User: The target is a SnoaL-like protein from Actinophytocola.

Target sequence: MLDPIELADRYVAVWNEPSSEVRRATVGALWADDGMHFLQPPDEAAKAAERLSLVAVFQARGHDQLTARVERAYDEFVAPGTMTFRRHGDVARVHDVVRLGWEAVSGDAVVGWGTDVLLLDADGRIRADYQFIEA

Starting minibinder sequence: SEEELIEEVMEEVVEEVEEEAGEEVASLARSVLRSRVRGRARSLLSSMSSSASRASRRAALAALFRFYARLAVFFMNYLRELARGRR

Computed backbone of the complex, before any changes:
């Protein structure tokens, strides 16, 4: 049986990974071939999408789009050198669902919070990741 | 006052976003910071030592506001790509 804590730690680590090659390899190891990532927008961003006549489904599907999602987040949040992500709190599993929490840390200060709900396939790879950015 | 410090740092971060990414993104960042992050800012200041310097308090607030401001940038870049048909 896959250790949910090990999965959660490997999952969080990919968002901090500076090597584009390692990020792609890790995405390929953690997500199913048709795996998905869904990001919850804040209400303000959802309203902005509506004004553009878009239904903003903040999703990535498949290893190419997932790798791009992780790379863009790394470039925006981690690459400047001002913050990293870390797993926070317990890791819970019910059947094929894993729930984990994380924090964004700048120096010693916690400056961001989130929760991911991972739906796993039969091989223990992520088939869907529901990501919630909290405040 | 504490609320004055929060407002001052928040507007400094929003100005940084405007310079970097333009007025539309800065407007989104301001909206997110005012509606969702102000409570966290108060909690952050309350958790700090009473002997913490003003500079230390400002740095902590700036780091907090910058995370959520960069989140606004991240979402707007995605929306702009989506509107252009990019994925």
């Amino acid at each position: 049986m896959l250790d949910p804590i090990e999965l959660a730690d490997r999952y969080v680590a990919v968002w901090n990974e500076p090597s584009s090659e390692v990020r792609r390899a890790t995405v390929g190891a953690l997500w199913a071939d048709d795996g998905m990532h869904f990001l919850q927008p804040p209400d303000e961003a959802a309203k902005a999408a509506e004004r553009l006549s878009l239904v903003a489904v903040f999703q990535a599907r498949g290893h190419d789009q997932l790798t791009a999602r992780v790379e863009r987040a790394y470039d925006e949040f981690v690459a400047p050198g001002t913050m990293t992500f870390r797993r926070h709190g317990d890791v819970a599993r019910v059947h094929d669902v894993v729930r984990l929490g994380w924090e964004a840390v700048s120096g010693d200060a916690v400056v961001g919070w989130g929760t991911d709900v991972l739906l796993l396939d039969a091989d223990g790879r992520i088939r869907a990741d529901y990501q919630f950015i909290e405040a | 006052s504490e609320e004055e410090l929060i407002e001052e740092v928040m507007e400094e971060v929003v100005e940084e976003v405007e310079e970097e990414a333009g007025e539309e993104v800065a407007s989104l960042a301001r909206s997110v910071l005012r509606s969702r992050v102000r409570g966290r800012a108060r909690s952050l200041l309350s958790s700090m030592s009473s002997s913490a310097s003003r500079a230390s308090r400002r740095a902590a607030l700036a780091a907090l506001f910058r995370f959520y401001a960069r989140l606004a940038v991240f979402f707007m870049n995605y929306l702009r790509e989506l509107a252009r048909g990019r994925r």

All structures and binding outcomes here are computed predictions, not laboratory measurements.

Could S31->R in the binder strengthen its hold on the target?

Model: No, predicted binding stays about level. On binder helix 2, S31 only grazes the target's E44. Arginine rests against E44 but also approaches the target's positive R51, so gain and repulsion may cancel. The starting design remains the reference, the best so far, on which each new design is built.

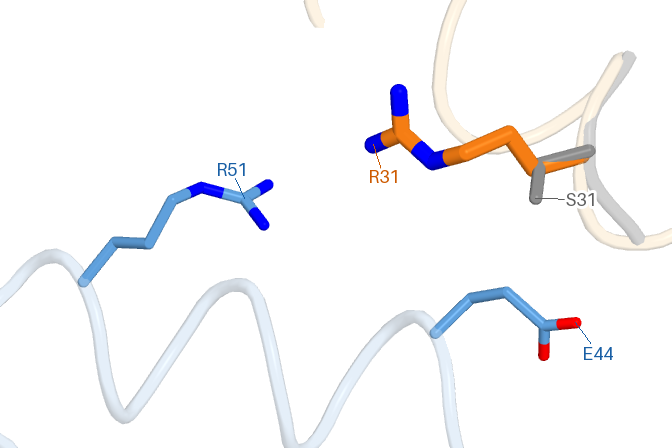
S31->R near target E44 and R51, with the old side chain gray, the new one orange and target residues blue. Here and below, any dashes link polar atoms that lie close in one sampled model; the text goes by what most predictions agree on, which may be fewer bonds.

User: Might the V73->R variant be expected to bind more poorly?

Model: No, it is predicted to bind better. On binder helix 3, valine leans on the target's E76 without complementing its charge, whereas arginine forms a salt bridge, the likely source of the gain. The binder's E20 also no longer sits close to the like-charged E76. This design becomes the reference.

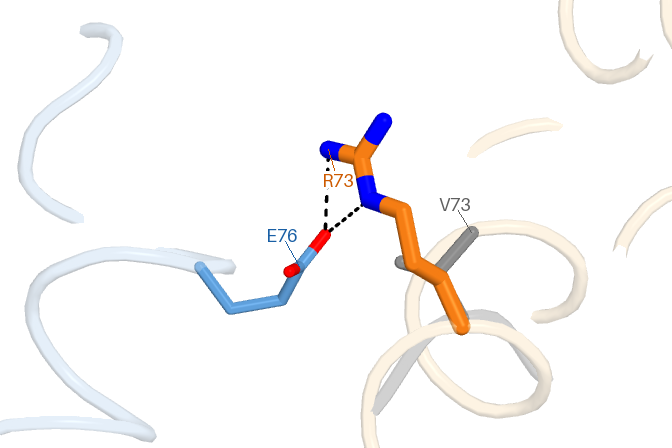
V73->R beside target E76.

User: I'm deciding whether to order S35->N, R40->L and F74->S together. Does that bind better or worse than the reference?

Model: Far worse, by the prediction. N35 keeps the hydrogen bond to target E44, and L40 still meets target W113 and A135. But F74, on helix 3, nestles among target L39, R69, R72, A73, E76 and F77, while serine only skims F58 and E76. Emptying that pocket is a plausible cause, though the substitutions are not separated.

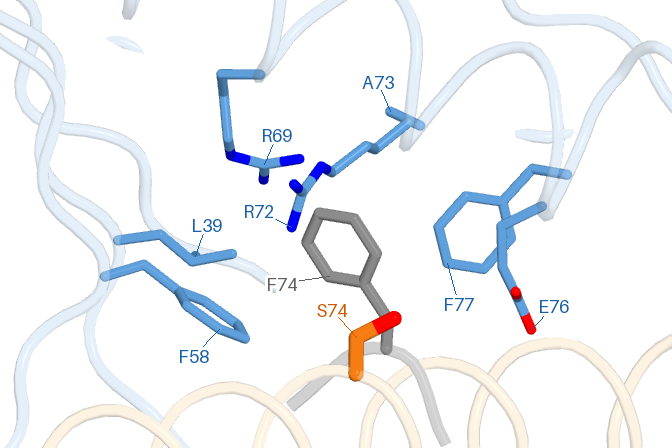
F74->S among target L39, R69, R72, A73, E76 and F77.

User: Could S35->I, R40->E and F74->M boost binding?

Model: No, computed binding falls steeply. I35 cannot keep the hydrogen bond to target E44, and E40 touches target W113 but not A135. M74 reaches only E76 and F77 of the target pocket, suggesting that a flexible hydrophobic chain fills it less well than a ring. Any of these losses could contribute.

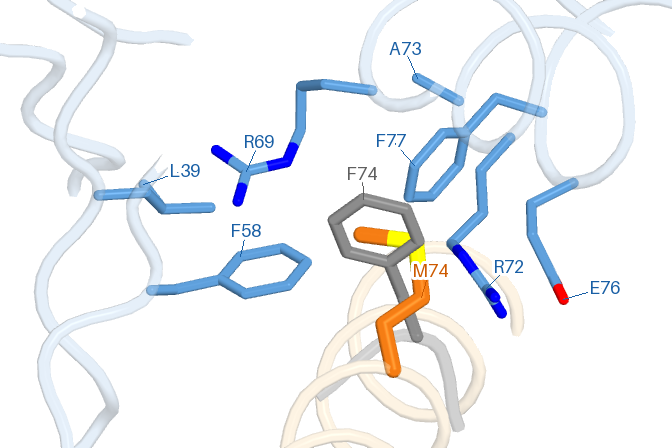
F74->M with target L39, F58, A73, E76 and F77.

User: Might a design with R36->K, F74->N and E81->D bind more poorly?

Model: Yes, poorer binding is expected. K36 and D81 preserve the salt bridges to target D43 and R72, respectively. The small, polar N74 merely brushes the pocket that phenylalanine fills, and the binder's R70 loses its bonds to target E76. Position 74 is again the likeliest suspect.

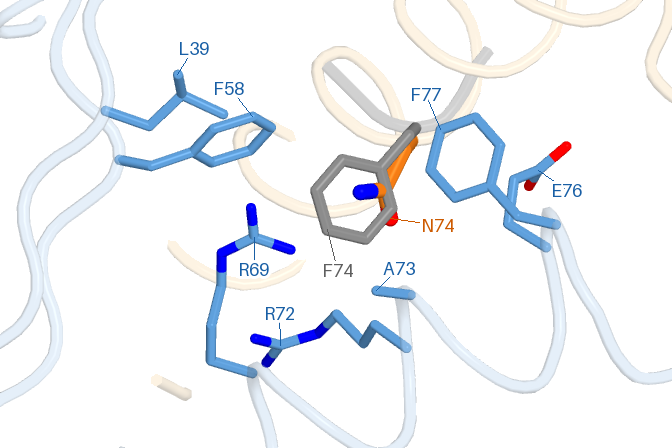
F74->N amid target R69, R72, A73, E76 and F77.

User: If I order E81->D alone, does it bind better or worse than the reference?

Model: Neither, the prediction is about the same. The shorter acid on helix 3 still pairs with target R72, so its length seems to matter little. That points to the other substitutions in the previous design's decline. E81 stays.

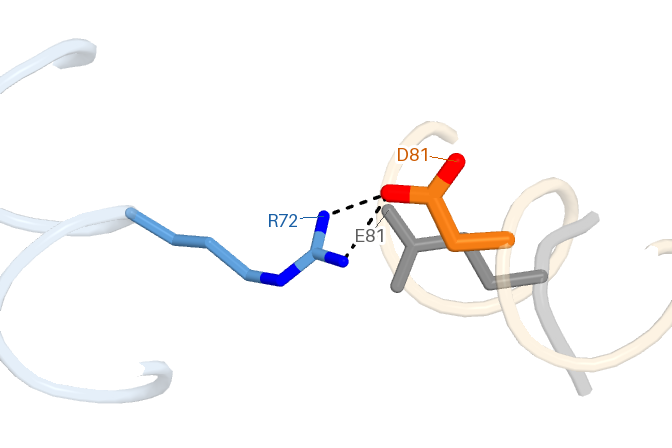
E81->D beside target R72.

User: Could E24->N, L28->M and L79->E improve binding?

Model: No, a large drop is predicted. On helix 2, N24 gains contact with target L52, and M28 touches target A45 and A48 where leucine touches E44 and A45. On helix 3, L79 lies against target A49 and F58. Glutamate there leaves A49 and hydrogen-bonds to the target's V57 backbone. Placing a charge on this nonpolar patch may be costly, but its effect is not isolated.

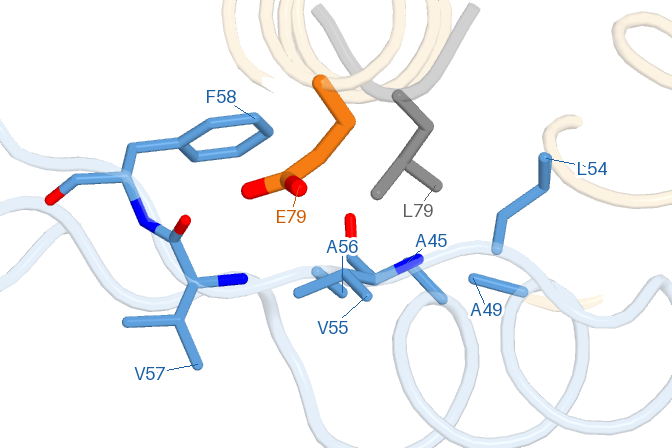
L79->E near target A49, A56, V57 and F58.

User: Should I expect weaker binding from V32->I, R73->K and E81->D?

Model: No, modelled binding is similar. Each substitution conserves its chemistry and partners: I32 still touches target P42 and E44, K73 pairs with target E76, and D81 with target R72. Either positive side chain appears to serve at 73. The reference is unchanged.

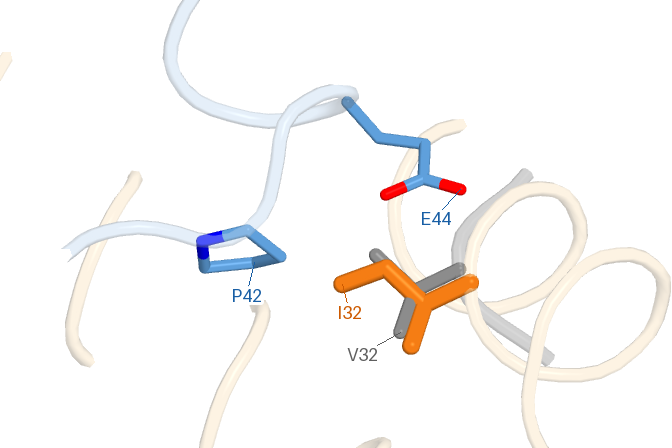
V32->I beside target P42 and E44.

User: I'm considering S43->E, M48->L and R73->V. Is that better or worse than the reference?

Model: Worse, predicted binding drops. Binder positions 43, on helix 2, and 48, in a loop, have no lasting contact with the target before or after. Valine at 73 gives up the salt bridge to target E76, and the binder's E20 is again near that acid. This fits the earlier gain from arginine, though the other substitutions could act indirectly.

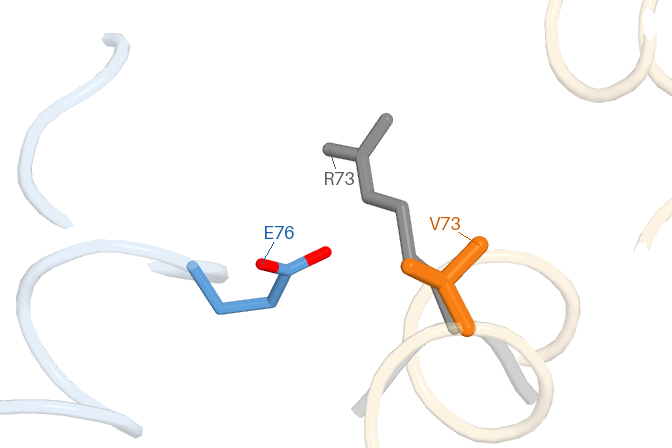
R73->V beside target E76.

User: Could S31->R boost binding now that the reference carries R73?

Model: No, binding is expected to stay level. Serine already contacts target E44 in this reference. Arginine keeps that contact without forming a salt bridge and brings its charge near target R51. It is not adopted here.

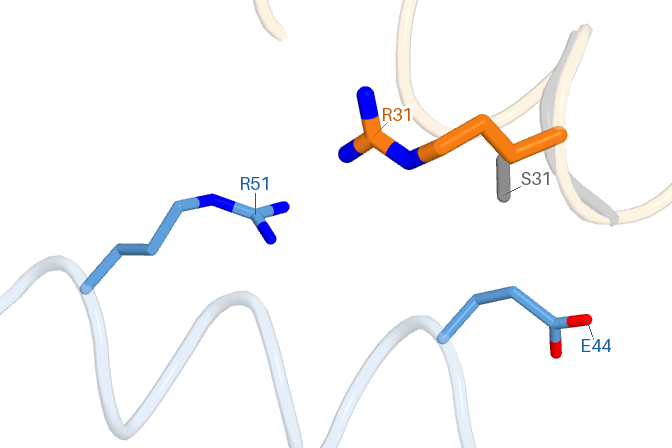
S31->R with target E44 and R51.

User: Might R40->G, F67->L and L79->F bind more poorly?

Model: Yes, much poorer binding is expected. In the reference, R40 lies on target W113 and A135, L79 meets target A49 and F58, and F67, on helix 3, fills a target pocket of F77, M83, F85, A104, V111 and G112. The variant cannot be placed reliably on the target, so there are no new contacts to explain the loss.

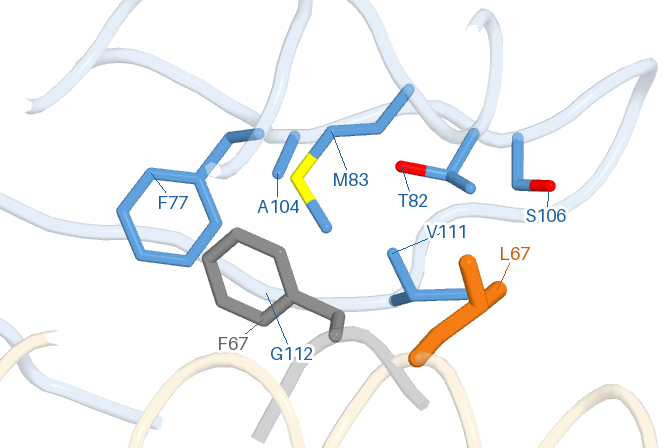
F67->L with target F77, M83, A104, V111 and G112.

User: I'm weighing an order for R36->M. Does it bind better or worse than the reference?

Model: Better, predicted binding improves. On helix 2, arginine forms a salt bridge with target D43. Methionine trades that for close contact with target P42, E134 and A135. Covering this surface is apparently worth more than the charge pair, perhaps because water competes for the charges. This design is the new reference, carrying M36 and R73.

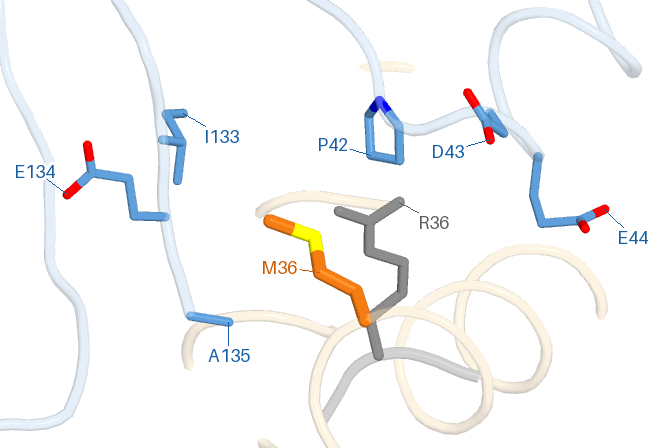
R36->M near target P42, D43, E134 and A135.

User: Could S31->R, Y78->E and L79->I together strengthen binding?

Model: Yes, stronger binding is predicted. R31 now forms a salt bridge with target E44, though it remains near target R51. On helix 3, E78 gives up tyrosine's hydrogen bond to the target's V57 backbone but pairs with target R69 and R72, while the binder's E81 loses its bridge to R72. I79 keeps leucine's contacts with target A48, A49 and F58. The new charge pairs may explain the gain, but no single substitution can be credited. All three enter the reference.

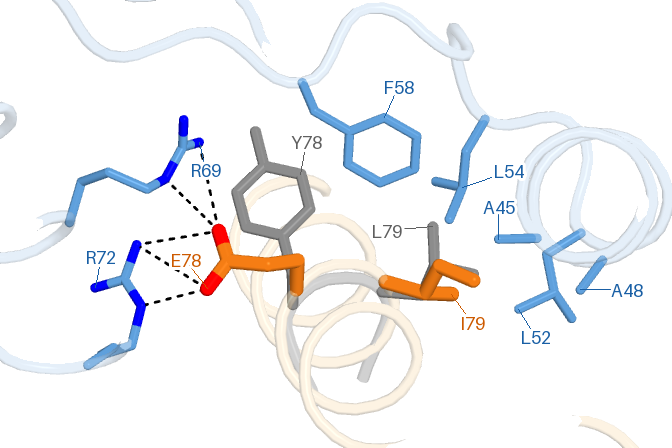
L79->I and Y78->E with target A48, F58, R69 and R72.

User: Might L64->W be expected to weaken binding?

Model: Yes, it is predicted to bind more weakly. Leucine on helix 3 touches target V111 and W113, while tryptophan keeps only V111. The binder's M36, R40 and F67 each lose some contact too, suggesting that the bulky ring disturbs its neighbours' fit. L64 stays.

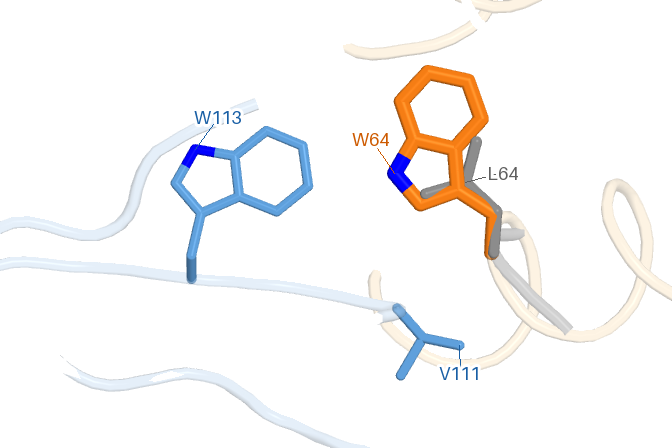
L64->W beside target V111 and W113.

User: Suppose I order R70->K. Is it better or worse than the reference?

Model: Neither, computed binding is about equal. Lysine on helix 3 keeps arginine's salt bridge and backbone hydrogen bond to target E76, along with the contact to target F77. It also reaches target M83, to no evident benefit. The reference keeps R70.

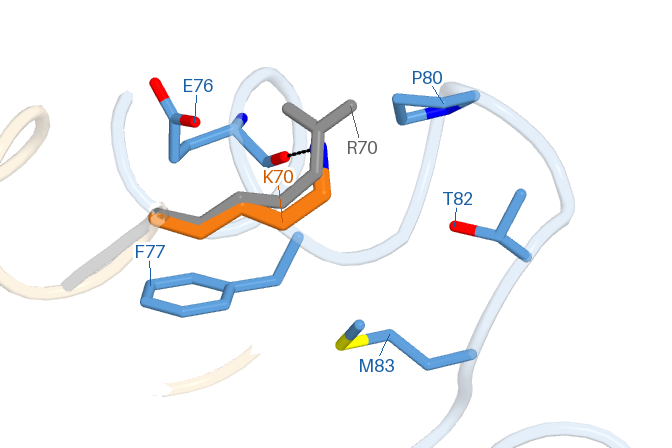
R70->K near target E76, F77 and M83.

User: Could R40->H, F67->R and F74->L raise affinity?

Model: No, predicted affinity falls sharply. H40 shifts from target W113 and A135 to V110 and V111. R67 bonds to the target's A135 backbone but retains only M83 and V111 of its hydrophobic pocket, and L74 touches only target F77. Losing both aromatic anchors probably matters, though each substitution's share is unknown.

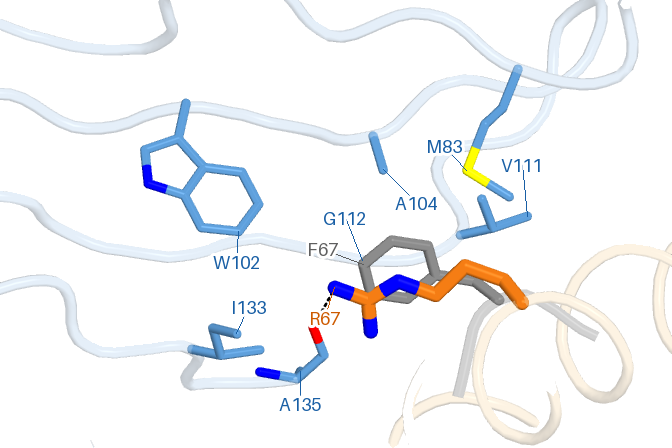
F67->R with target M83, A104, V111, G112 and A135.

User: Might F67->I alone bind more poorly?

Model: Yes, weaker binding is expected. Of the target pocket around phenylalanine, isoleucine reaches only V111, and the binder's R31 also loses its salt bridge to target E44. Being hydrophobic seems insufficient at 67 without the ring's reach and shape. F67 stays.

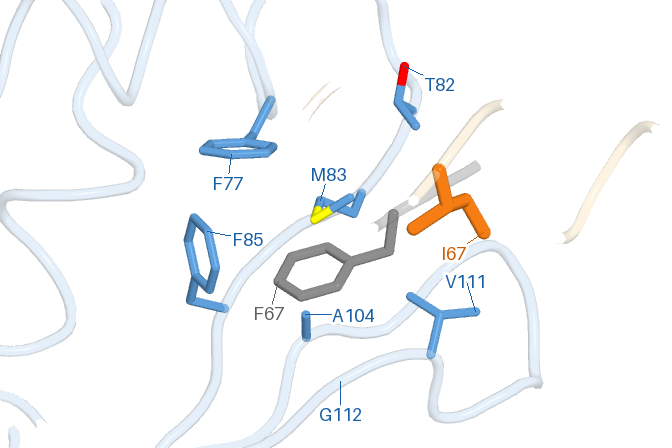
F67->I among target F77, M83, F85, A104, V111 and G112.

User: What about ordering R86->L: better or worse than the reference?

Model: Neither, modelled binding hardly changes. At the end of helix 3, leucine loses arginine's hydrogen bond to the target's L52 backbone but still rests on target L54. That bond appears dispensable. The reference keeps R86.

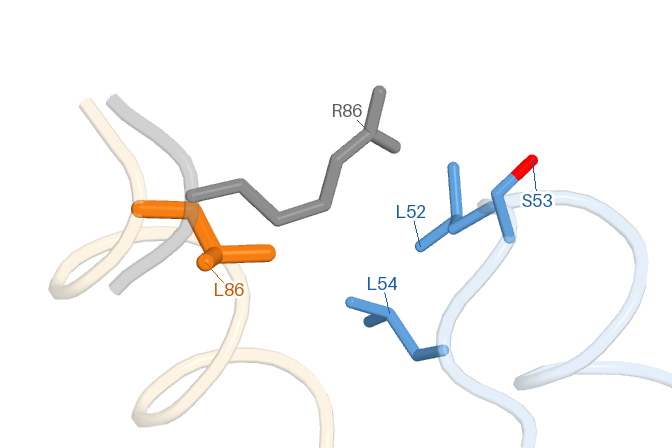
R86->L near target L52, S53 and L54.

User: Could L71->I boost binding?

Model: No, it is predicted to stay level. On helix 3, both isomers contact target P42, F77 and I133, so the site seems to tolerate either branching. L71 stays.

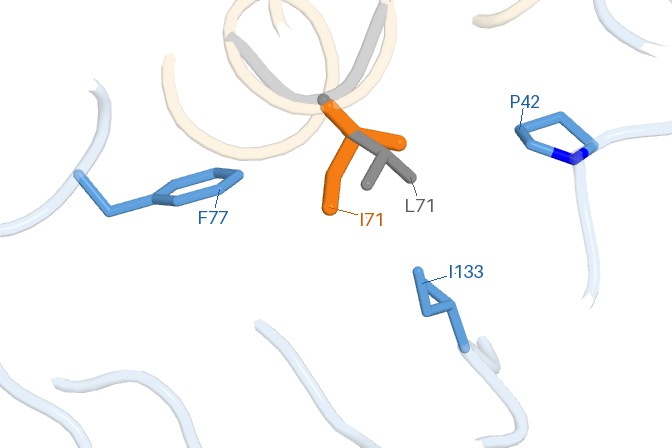
L71->I with target P42, F77 and I133.

User: Which design is best overall, and what does this target want from a binder?

Model: The best carries S31->R, R36->M, V73->R, Y78->E and L79->I. It is predicted to bind far better than the start, with a confidently modelled interface.

Its sequence: SEEELIEEVMEEVVEEVEEEAGEEVASLARRVLRSMVRGRARSLLSSMSSSASRASRRAALAALFRFYARLARFFMNEIRELARGRR

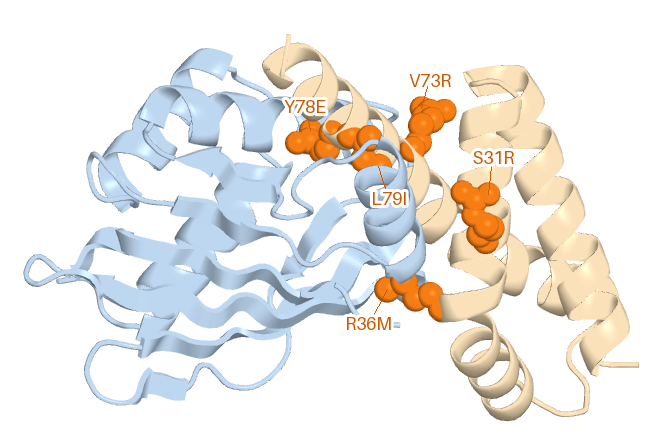
The whole final complex, with the target pale blue, the binder pale orange and side chains that differ from the start as orange spheres.

The predictions favor a hydrophobic core on binder helix 3, with F67 and F74 filling pockets that share target F77. The evidence is direct for F67, while F74 is replaced only alongside other substitutions. Leucine suits 64, and leucine or isoleucine fits 71 and 79. The binder's Y68 and F75 also make broad contact, though no design varies them. On helix 2, methionine is favored over arginine at 36, against target P42, E134 and A135.

Around that core, the predictions favor complementary charges: arginine or lysine at binder positions 70 and 73 for target E76 and, as part of a combined change, E78 for target R69 and R72 and R31 for target E44. They argue against a smaller side chain at 67 and tryptophan at 64. Less directly, they also disfavor removing the ring at 74, replacing R40 or putting an acid at 79.